The target was a GyrI-like domain-containing protein from Bacteroidota.

Target sequence (residues cited without a prefix): MANYKAVISENAEKPYAALRREVAQQEIPNEIPPLVDVLLNLLQEANIKPNGECFFRYISCSNDGQMVIEAGFPVEKVDLKSEIIQFGSFPEGKYLSVIHDGDYGNLIEAHKYLENYAKTNNLTLDESKTESGVVWGSRAEIYLTEPDLTPIEDWKTEVSFLLK

Starting antibody Fv (heavy chain H: and light chain L:, each numbered sequentially): VH: EVQLQQSGAELVKPGASVKLSCKASGYTFSNINIYWVKQRPGQGPEWIGEIYFDYGIAKFNEKFKSKATLTVDKSSSTAYIQLSSLTSEDSAVYYCSSRGYDWRKNKLEYYWGQGTTLTVSS VL: DVVMTQTPKFLLVSAGDRVTITCKASQSASLRFAWYQQKPGQSPKLLIYYDFVRYTGVPDRFTGSGYGTDFTFTISAVQAEDLAVYFCQQKSNSLLTFGGGTKLEIK

Predicted complex (target, then binder):
Amino acid sequence: MANYKAVISENAEKPYAALRREVAQQEIPNEIPPLVDVLLNLLQEANIKPNGECFFRYISCSNDGQMVIEAGFPVEKVDLKSEIIQFGSFPEGKYLSVIHDGDYGNLIEAHKYLENYAKTNNLTLDESKTESGVVWGSRAEIYLTEPDLTPIEDWKTEVSFLLK
Amino acid sequence: EVQLQQSGAELVKPGASVKLSCKASGYTFSNINIYWVKQRPGQGPEWIGEIYFDYGIAKFNEKFKSKATLTVDKSSSTAYIQLSSLTSEDSAVYYCSSRGYDWRKNKLEYYWGQGTTLTVSS
Amino acid sequence: DVVMTQTPKFLLVSAGDRVTITCKASQSASLRFAWYQQKPGQSPKLLIYYDFVRYTGVPDRFTGSGYGTDFTFTISAVQAEDLAVYFCQQKSNSLLTFGGGTKLEIK
């Protein structure tokens, strides 16, 4: 069993810049991570500096398994329109989170743990179930380590869910 | 060092089925995706479908959904396409192509097989 | 269903010329475009992905640009070995679509 330790925290609104894709769940490993370097190049051209860790934010999942995901970085709030870059924010509120140690292939275990933790402790996740699928208020993986500079056993990833 | 080796040319009769192979070797990572592409002479490529090597889950271009079946054999690192109810319109070169992202190297790996010529004789 | 219109169909140029090829998609395809080179008798070779990112080993003379529905591929100074057919490709809504191709010939 993973040794997850759930934490509840109050977070301020956190602005970010991201690239958004719609992908099937099995496509995520090959389609989402490459967007990070693409986004960094776009931010450099726009003279926008990241001020926090790379994240993947899960926006929605349709009934047929298509997911809307953003790969992004926190940034200072900017007044810029872009057809390509999504400027958004993590909402102010309470977050339920864990730190996942090791290989990213096991991140689903952290997601399942938090879902079960919320259920067992009568916590309500910020999500809306629709006829076409589910939309999450905030569900994210924050990558605390650089994979090309860090041994796999030392990788750390925060998984964070917004509560109602 | 990475190679996609496709099976040899096929000459088949209308109405038959054929199974073409694509053997992947030299990869040092998982999560590879195999695309299948049809190309007739003087024409652009057409995407037939793709299969996720680790999951065995396939997606198809609607045009080819009833024509093609995609499978993988992970133990031999080989992907297959089976084409059924062959007609002269199925005569083409069939390519496999692989795509995978190596998280540790922050690198996209993208390769093509040499192609398999299929001729459906009248 | 994404329809791709690639232009021109043919180009005849001299070595050193600048070449421009365009693809127009029927839907927005930003960060979903790739460009391929196919030399005679060979399989396609990836040159550009995510609209503008050069694949490993691809020379600087090859560039991609564009956004929305309009995408451009440029060879800044054509060399004799660039004789090939060039294809755009996009992936959206789990569908892959190729352009019809541009045959590049060099005098």
């Amino acid at each position: 069993m993973a040794n997850y330790k759930a934490v509840i925290s109050e977070n301020a609104e956190k602005p970010y810049a991201a690239l958004r894709r719609e992908v099937a769940q099995q496509e995520i490993p090959n389609e989402i991570p490459p967007l990070v370097d693409v986004l960094l190049n776009l931010l450099q051209e726009a003279n926008i500096k990241p001020n926090g860790e790379c994240f993947f934010r899960y926006i929605s999942c349709s009934n047929d398994g298509q997911m809307v995901i953003e790969a992004g970085f926190p940034v200072e709030k900017v007044d810029l329109k872009s057809e390509i870059i999504q400027f958004g924010s993590f909402p102010e509120g309470k977050y339920l989170s864990v730190i996942h140690d090791g290989d990213y292939g096991n991140l689903i275990e952290a997601h399942k743990y938090l879902e079960n933790y919320a259920k067992t402790n009568n916590l309500t996740l910020d999500e809306s179930k629709t006829e076409s699928g589910v939309v999450w208020g905030s569900r994210a993986e924050i990558y605390l380590t650089e994979p090309d500079l860090t041994p796999i056993e030392d990788w750390k990833t925060e998984v964070s869910f917004l509560l109602k | 060092e990475v190679q996609l080796q496709q099976s040899g040319a096929e000459l088949v009769k209308p109405g038959a089925s054929v199974k073409l192979s694509c053997k992947a070797s030299g990869y040092t990572f998982s999560n590879i995706n195999i695309y299948w592409v049809k190309q007739r002479p003087g024409q652009g490529p057409e995407w037939i479908g793709e299969i996720y090597f680790d999951y065995g889950i396939a997606k198809f271009n609607e045009k080819f959904k009833s024509k093609a079946t995609l499978t993988v054999d992970k133990s031999s690192s080989t992907a297959y396409i089976q084409l059924s109810s062959l007609t002269s319109e199925d005569s083409a070169v069939y390519y496999c192509s692989s795509r995978g992202y190596d998280w540790r190297k922050n690198k996209l790996e993208y390769y093509w097989g040499q192609g398999t010529t299929l001729t459906v004789s009248s | 269903d994404v329809v791709m219109t690639q232009t021109p169909k043919f180009l005849l140029v001299s070595a050193g010329d600048r070449v421009t090829i365009t693809c127009k998609a029927s839907q927005s395809a930003s960060l979903r475009f790739a460009w391929y080179q196919q030399k005679p008798g060979q399989s396609p070779k990836l040159l550009i992905y995510y609209d503008f990112v050069r694949y490993t080993g691809v020379p600087d003379r090859f560039t991609g640009s564009g956004y929305g529905t309009d995408f451009t591929f440029t060879i800044s100074a054509v060399q004799a070995e660039d004789l090939a057919v060039y294809f755009c490709q996009q992936k959206s809504n789990s569908l892959l679509t190729f352009g019809g191709g541009t045959k590049l010939e060099i005098k």

All structures and binding changes described here were computed predictions, not laboratory measurements.

## Variant 1: L:S30->A

L:S30, in CDR-L1, only grazed I84. With L:S30->A, the binder was predicted to fall far short of the starting design, and no reliable pose emerged. So slight a contact did not explain the loss, although the hydroxyl may have supported the loop's conformation.

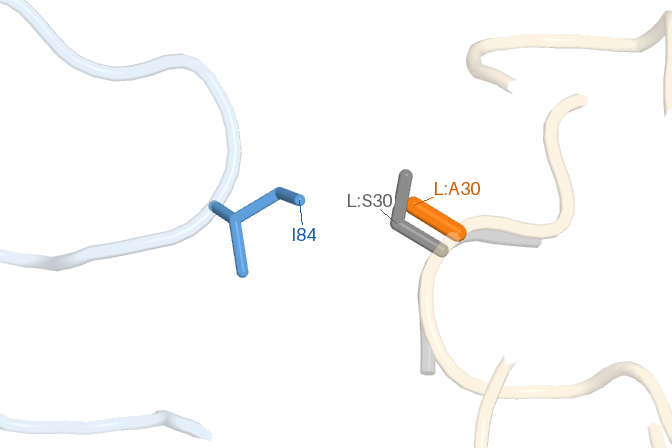
L:S30->A beside I84, with the old side chain gray, the new one orange and target residues blue. In every panel, a dashed line is a polar contact in that particular model; a bond that most other predictions lack is treated as absent in the text.

## Variant 2: L:Y50->K

L:Y50, in CDR-L2, rested against the helical residues P34, L35 and V38. Introducing L:Y50->K greatly loosened predicted binding and left the pose uncertain. A flexible, charged side chain was probably a poor substitute for a broad ring on this nonpolar patch.

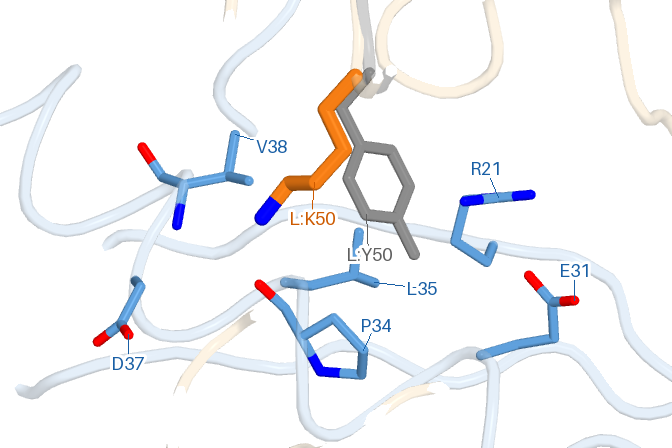
L:Y50->K laid onto the earlier design's pose, near P34, L35 and V38.

## Variant 3: H:I32->T

H:I32, in CDR-H1, made marginal contact with N30. The H:I32->T swap was judged inconsequential for predicted binding and was not kept. Threonine brushed N30 just as lightly, suggesting that either branched side chain could serve at this peripheral position.

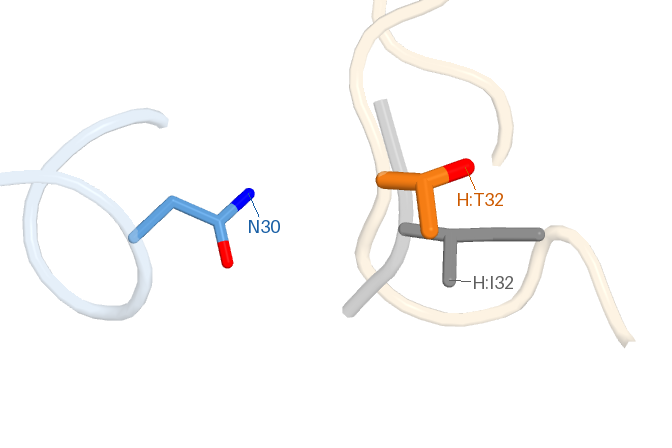
H:I32->T beside N30.

## Variant 4: H:Y101->R

H:Y101, in CDR-H3, lay against P33 and P34 and formed a backbone hydrogen bond to N30. The H:Y101->R variant performed far below the starting design in the prediction. Its placement was unresolved, but aromatic rings stack well on prolines, and arginine likely could not reproduce that fit.

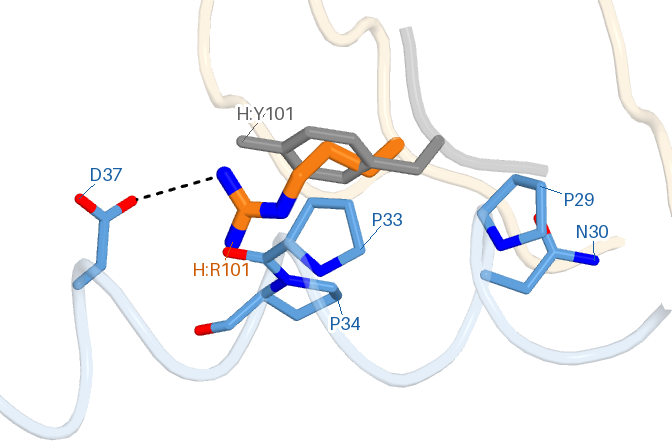
H:Y101->R with N30, P33 and P34.

## Variant 5: L:Y50->H

L:Y50->H put a different ring in place of the tyrosine covering P34, L35 and V38. It sharply weakened modelled binding and yielded no dependable pose. A ring alone was apparently insufficient, histidine being smaller and more polar than tyrosine.

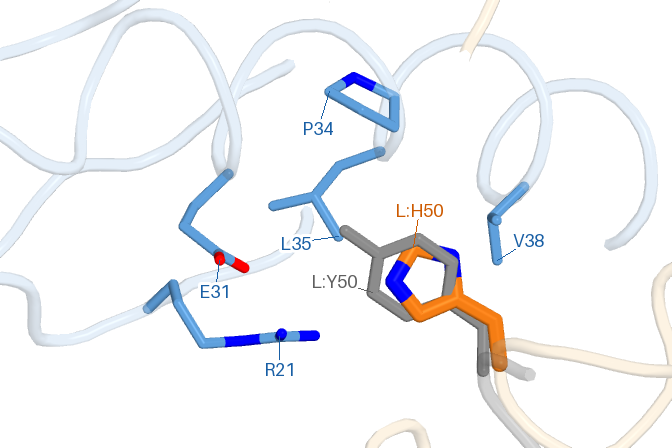
L:Y50->H with P34, L35 and V38.

## Variant 6: L:Y50->R

L:Y50->R offered the same three residues a long side chain with a flat, charged tip. The computed verdict was strongly detrimental, again without a settled pose. Together, the three replacements suggested that this patch needed a large, uncharged aromatic surface.

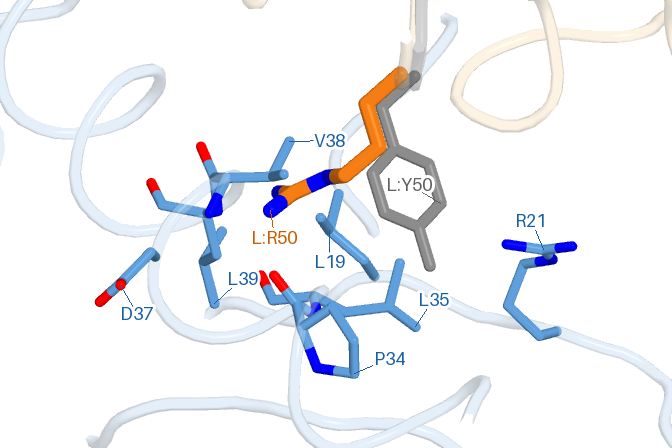
L:Y50->R laid onto the earlier design's pose, near P34, L35, D37 and V38.

## Variant 7: L:L31->S

L:L31, in CDR-L1, contacted L19 on a strand, V38 on a helix and I84 in a loop. With L:L31->S, the binder was predicted to do much worse than the starting design and could not be placed reliably. Small, polar serine presumably left this hydrophobic cluster unfilled.

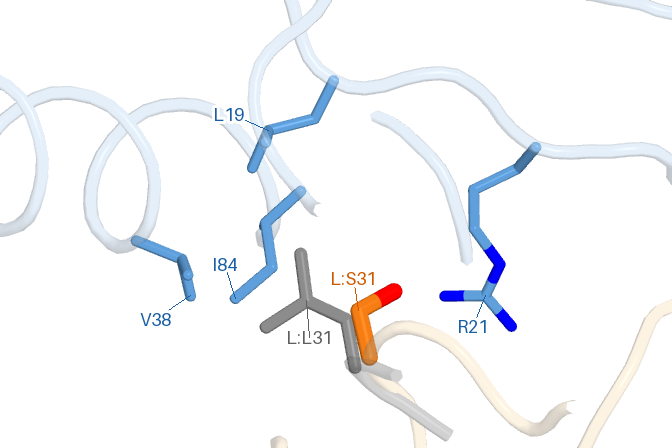
L:L31->S laid onto the earlier design's pose, near L19, V38 and I84.

## Variant 8: H:N31->L

H:N31, in CDR-H1, leaned on P29 and made a backbone hydrogen bond to N30. H:N31->L loosened predicted binding, less severely than the earlier losses, and gave no trustworthy pose. Leucine could in principle retain a backbone bond, so the cause was unclear; a polar side chain may have suited this site better.

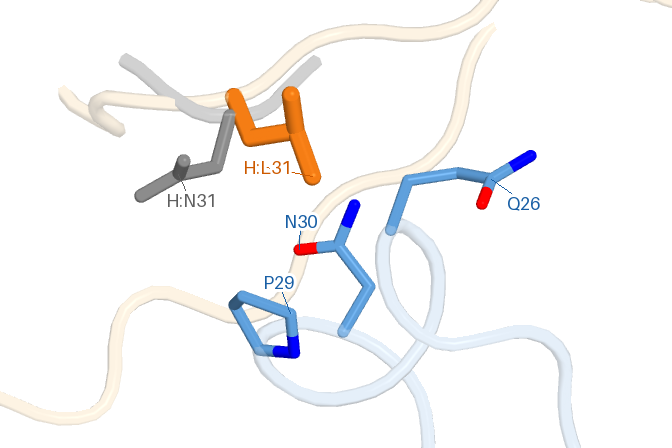
H:N31->L with Q26, P29 and N30.

## Variant 9: H:W103->V

H:W103, in CDR-H3, pressed against P33, F56 and Y104. The H:W103->V swap was predicted to be beneficial and gave the best design so far. Valine gave up those partners and touched the loop residue P147 instead, while H:Y52 lost its hydrogen bond to E27. These contacts did not account for the gain, though the bulky indole may have kept CDR-H3 from seating comfortably.

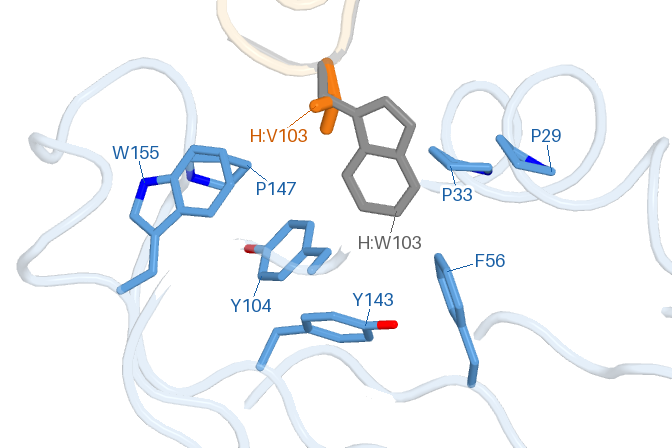
H:W103->V with P33, F56, Y104 and P147.

## Variant 10: H:N106->R

H:N106, also in CDR-H3, hydrogen-bonded to D37 and rested on D148. Carrying H:N106->R, the binder outperformed the best design so far in the prediction, and the swap was retained alongside H:V103. Arginine formed salt bridges with both aspartates and still lay against D148, although H:Y101 lost some packing on N30. Its reach and positive charge probably allowed it to link the acidic helix and loop.

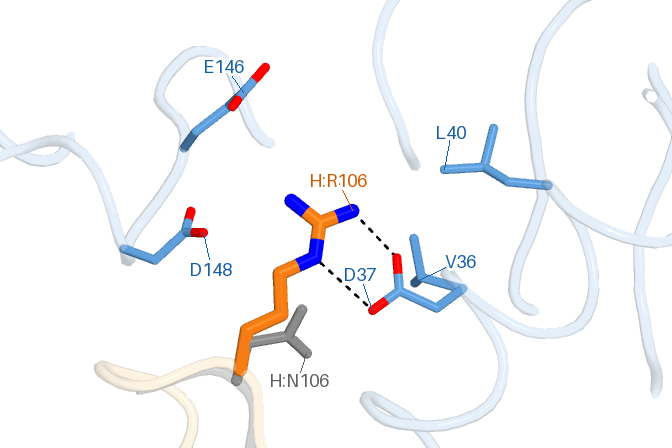
H:N106->R with D37 and D148.

## Variant 11: H:Y52->F

H:Y52, in CDR-H2, sat against Q26 and E27. H:Y52->F preserved predicted binding and was not adopted. Phenylalanine kept both contacts; elsewhere, L:K91 gained a salt bridge with E27 and L:L31 drew away from V38. The hydroxyl, which no longer bonded to E27, appeared dispensable.

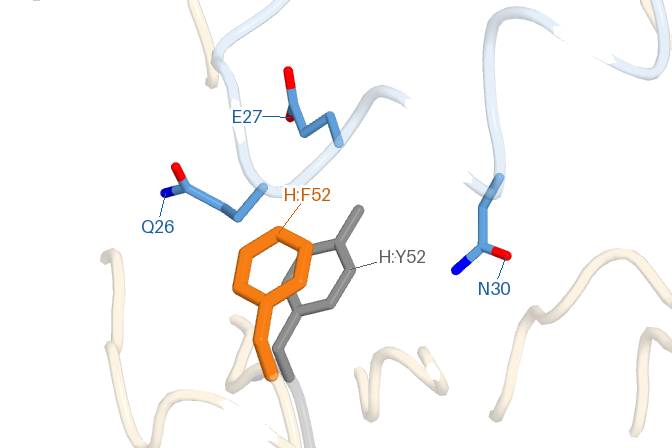
H:Y52->F with Q26 and E27.

## Variant 12: L:S30->T

L:S30 now lightly brushed R21 and I84. L:S30->T proved beneficial to modelled binding and joined the two heavy-chain swaps in the best design so far.

Threonine itself only skimmed E83 and I84, but its surroundings shifted. L:R32 settled against R21, easing a close approach of like charges, L:Y50 gained a hydrogen bond to the E31 backbone, and L:F52 reached V38. Meanwhile, L:L31 lost V38 and H:K59 lost its salt bridge with E27. Given the result with alanine, the hydroxyl may have mattered, with the added methyl perhaps steadying CDR-L1.

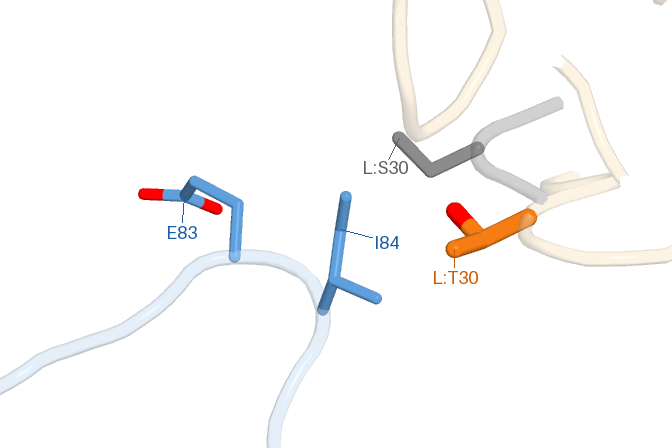
L:S30->T with E83 and I84.

## Variant 13: H:Y52->F

H:Y52->F was tested again in the updated binder, where the tyrosine touched only Q26. The variant was predicted to perform like the best design so far, so tyrosine stayed. Phenylalanine contacted both Q26 and E27, again implying that the ring sufficed without its hydroxyl.

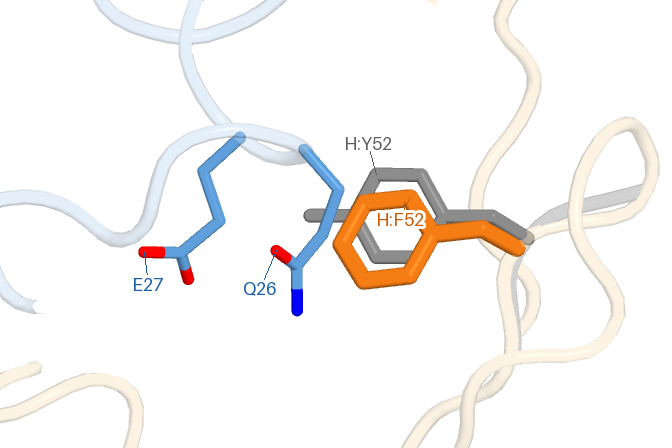
H:Y52->F in the updated binder, with Q26 and E27.

## Variant 14: H:Y55->E

H:Y55, in CDR-H2, had initially rested on Q26 but by now had no persistent target contact. H:Y55->E left predicted binding about unchanged and was not carried forward. Glutamate likewise found no stable partner, and H:N31 lost its packing on P29. The position probably lay too far outside the interface for the added charge to matter.

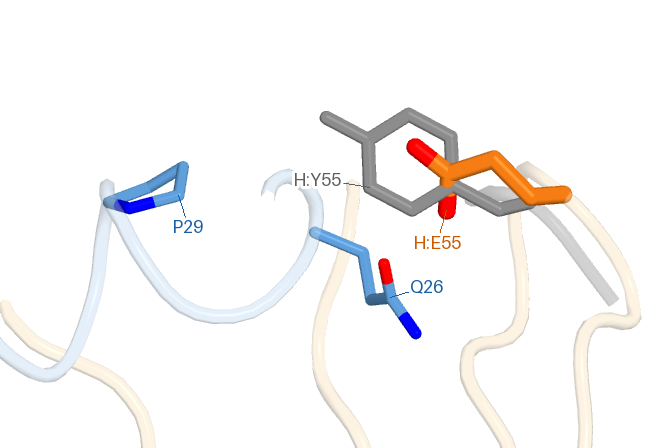
H:Y55->E with Q26 and P29.

## Variant 15: H:R99->T

H:R99, in CDR-H3, formed a salt bridge with E31. H:R99->T was computed to be detrimental and was set aside. Threonine merely grazed N30, L:V53 lost contact with V38, and the like charges of L:R32 and R21 came close again. The missing salt bridge was the likeliest cause, since threonine had neither the length nor the charge to engage E31.

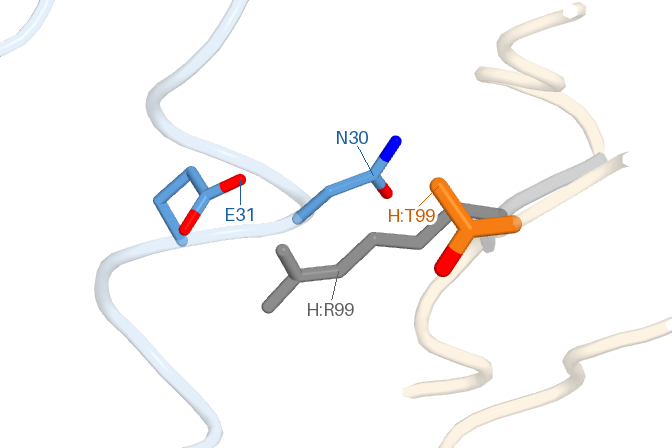
H:R99->T with N30 and E31.

## The resulting design

The best design overall was variant 12, which combined H:W103->V, H:N106->R and L:S30->T. It was predicted to bind far better than the starting design, with a confidently modelled interface.

Final sequence: VH: EVQLQQSGAELVKPGASVKLSCKASGYTFSNINIYWVKQRPGQGPEWIGEIYFDYGIAKFNEKFKSKATLTVDKSSSTAYIQLSSLTSEDSAVYYCSSRGYDVRKRKLEYYWGQGTTLTVSS VL: DVVMTQTPKFLLVSAGDRVTITCKASQSATLRFAWYQQKPGQSPKLLIYYDFVRYTGVPDRFTGSGYGTDFTFTISAVQAEDLAVYFCQQKSNSLLTFGGGTKLEIK

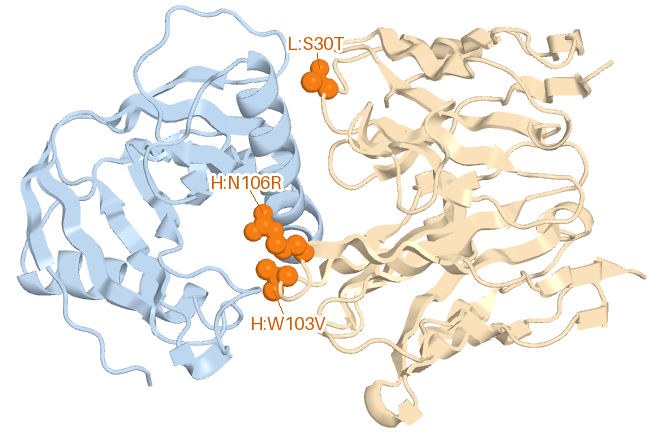
The final complex, with the target pale blue, the binder pale orange and side chains that differ from the start as orange spheres.

## What the target wanted from a binder

The predictions favored nonpolar cover for the helical stretch around P33, P34, L35 and V38 and for nearby L19 and I84. Tyrosines at L:Y50 and H:Y101 and the aliphatic L:L31 supplied much of it, and every polar or charged replacement tried there was very costly. Around this core, they favored long, positive side chains facing acidic residues: H:R99 against E31, and H:R106 between D37 and D148.

More bulk was not always preferred: compact H:V103 did better than tryptophan. At the margins, the predictions favored the small hydroxyl-bearing L:T30 and the polar H:N31, arguing against alanine and leucine, respectively. H:I32, H:Y52 and H:Y55 tolerated the swaps tried. Above all, the predictions argued against placing charge on the hydrophobic patches, shrinking the side chains that covered them, or removing the arginine paired with E31.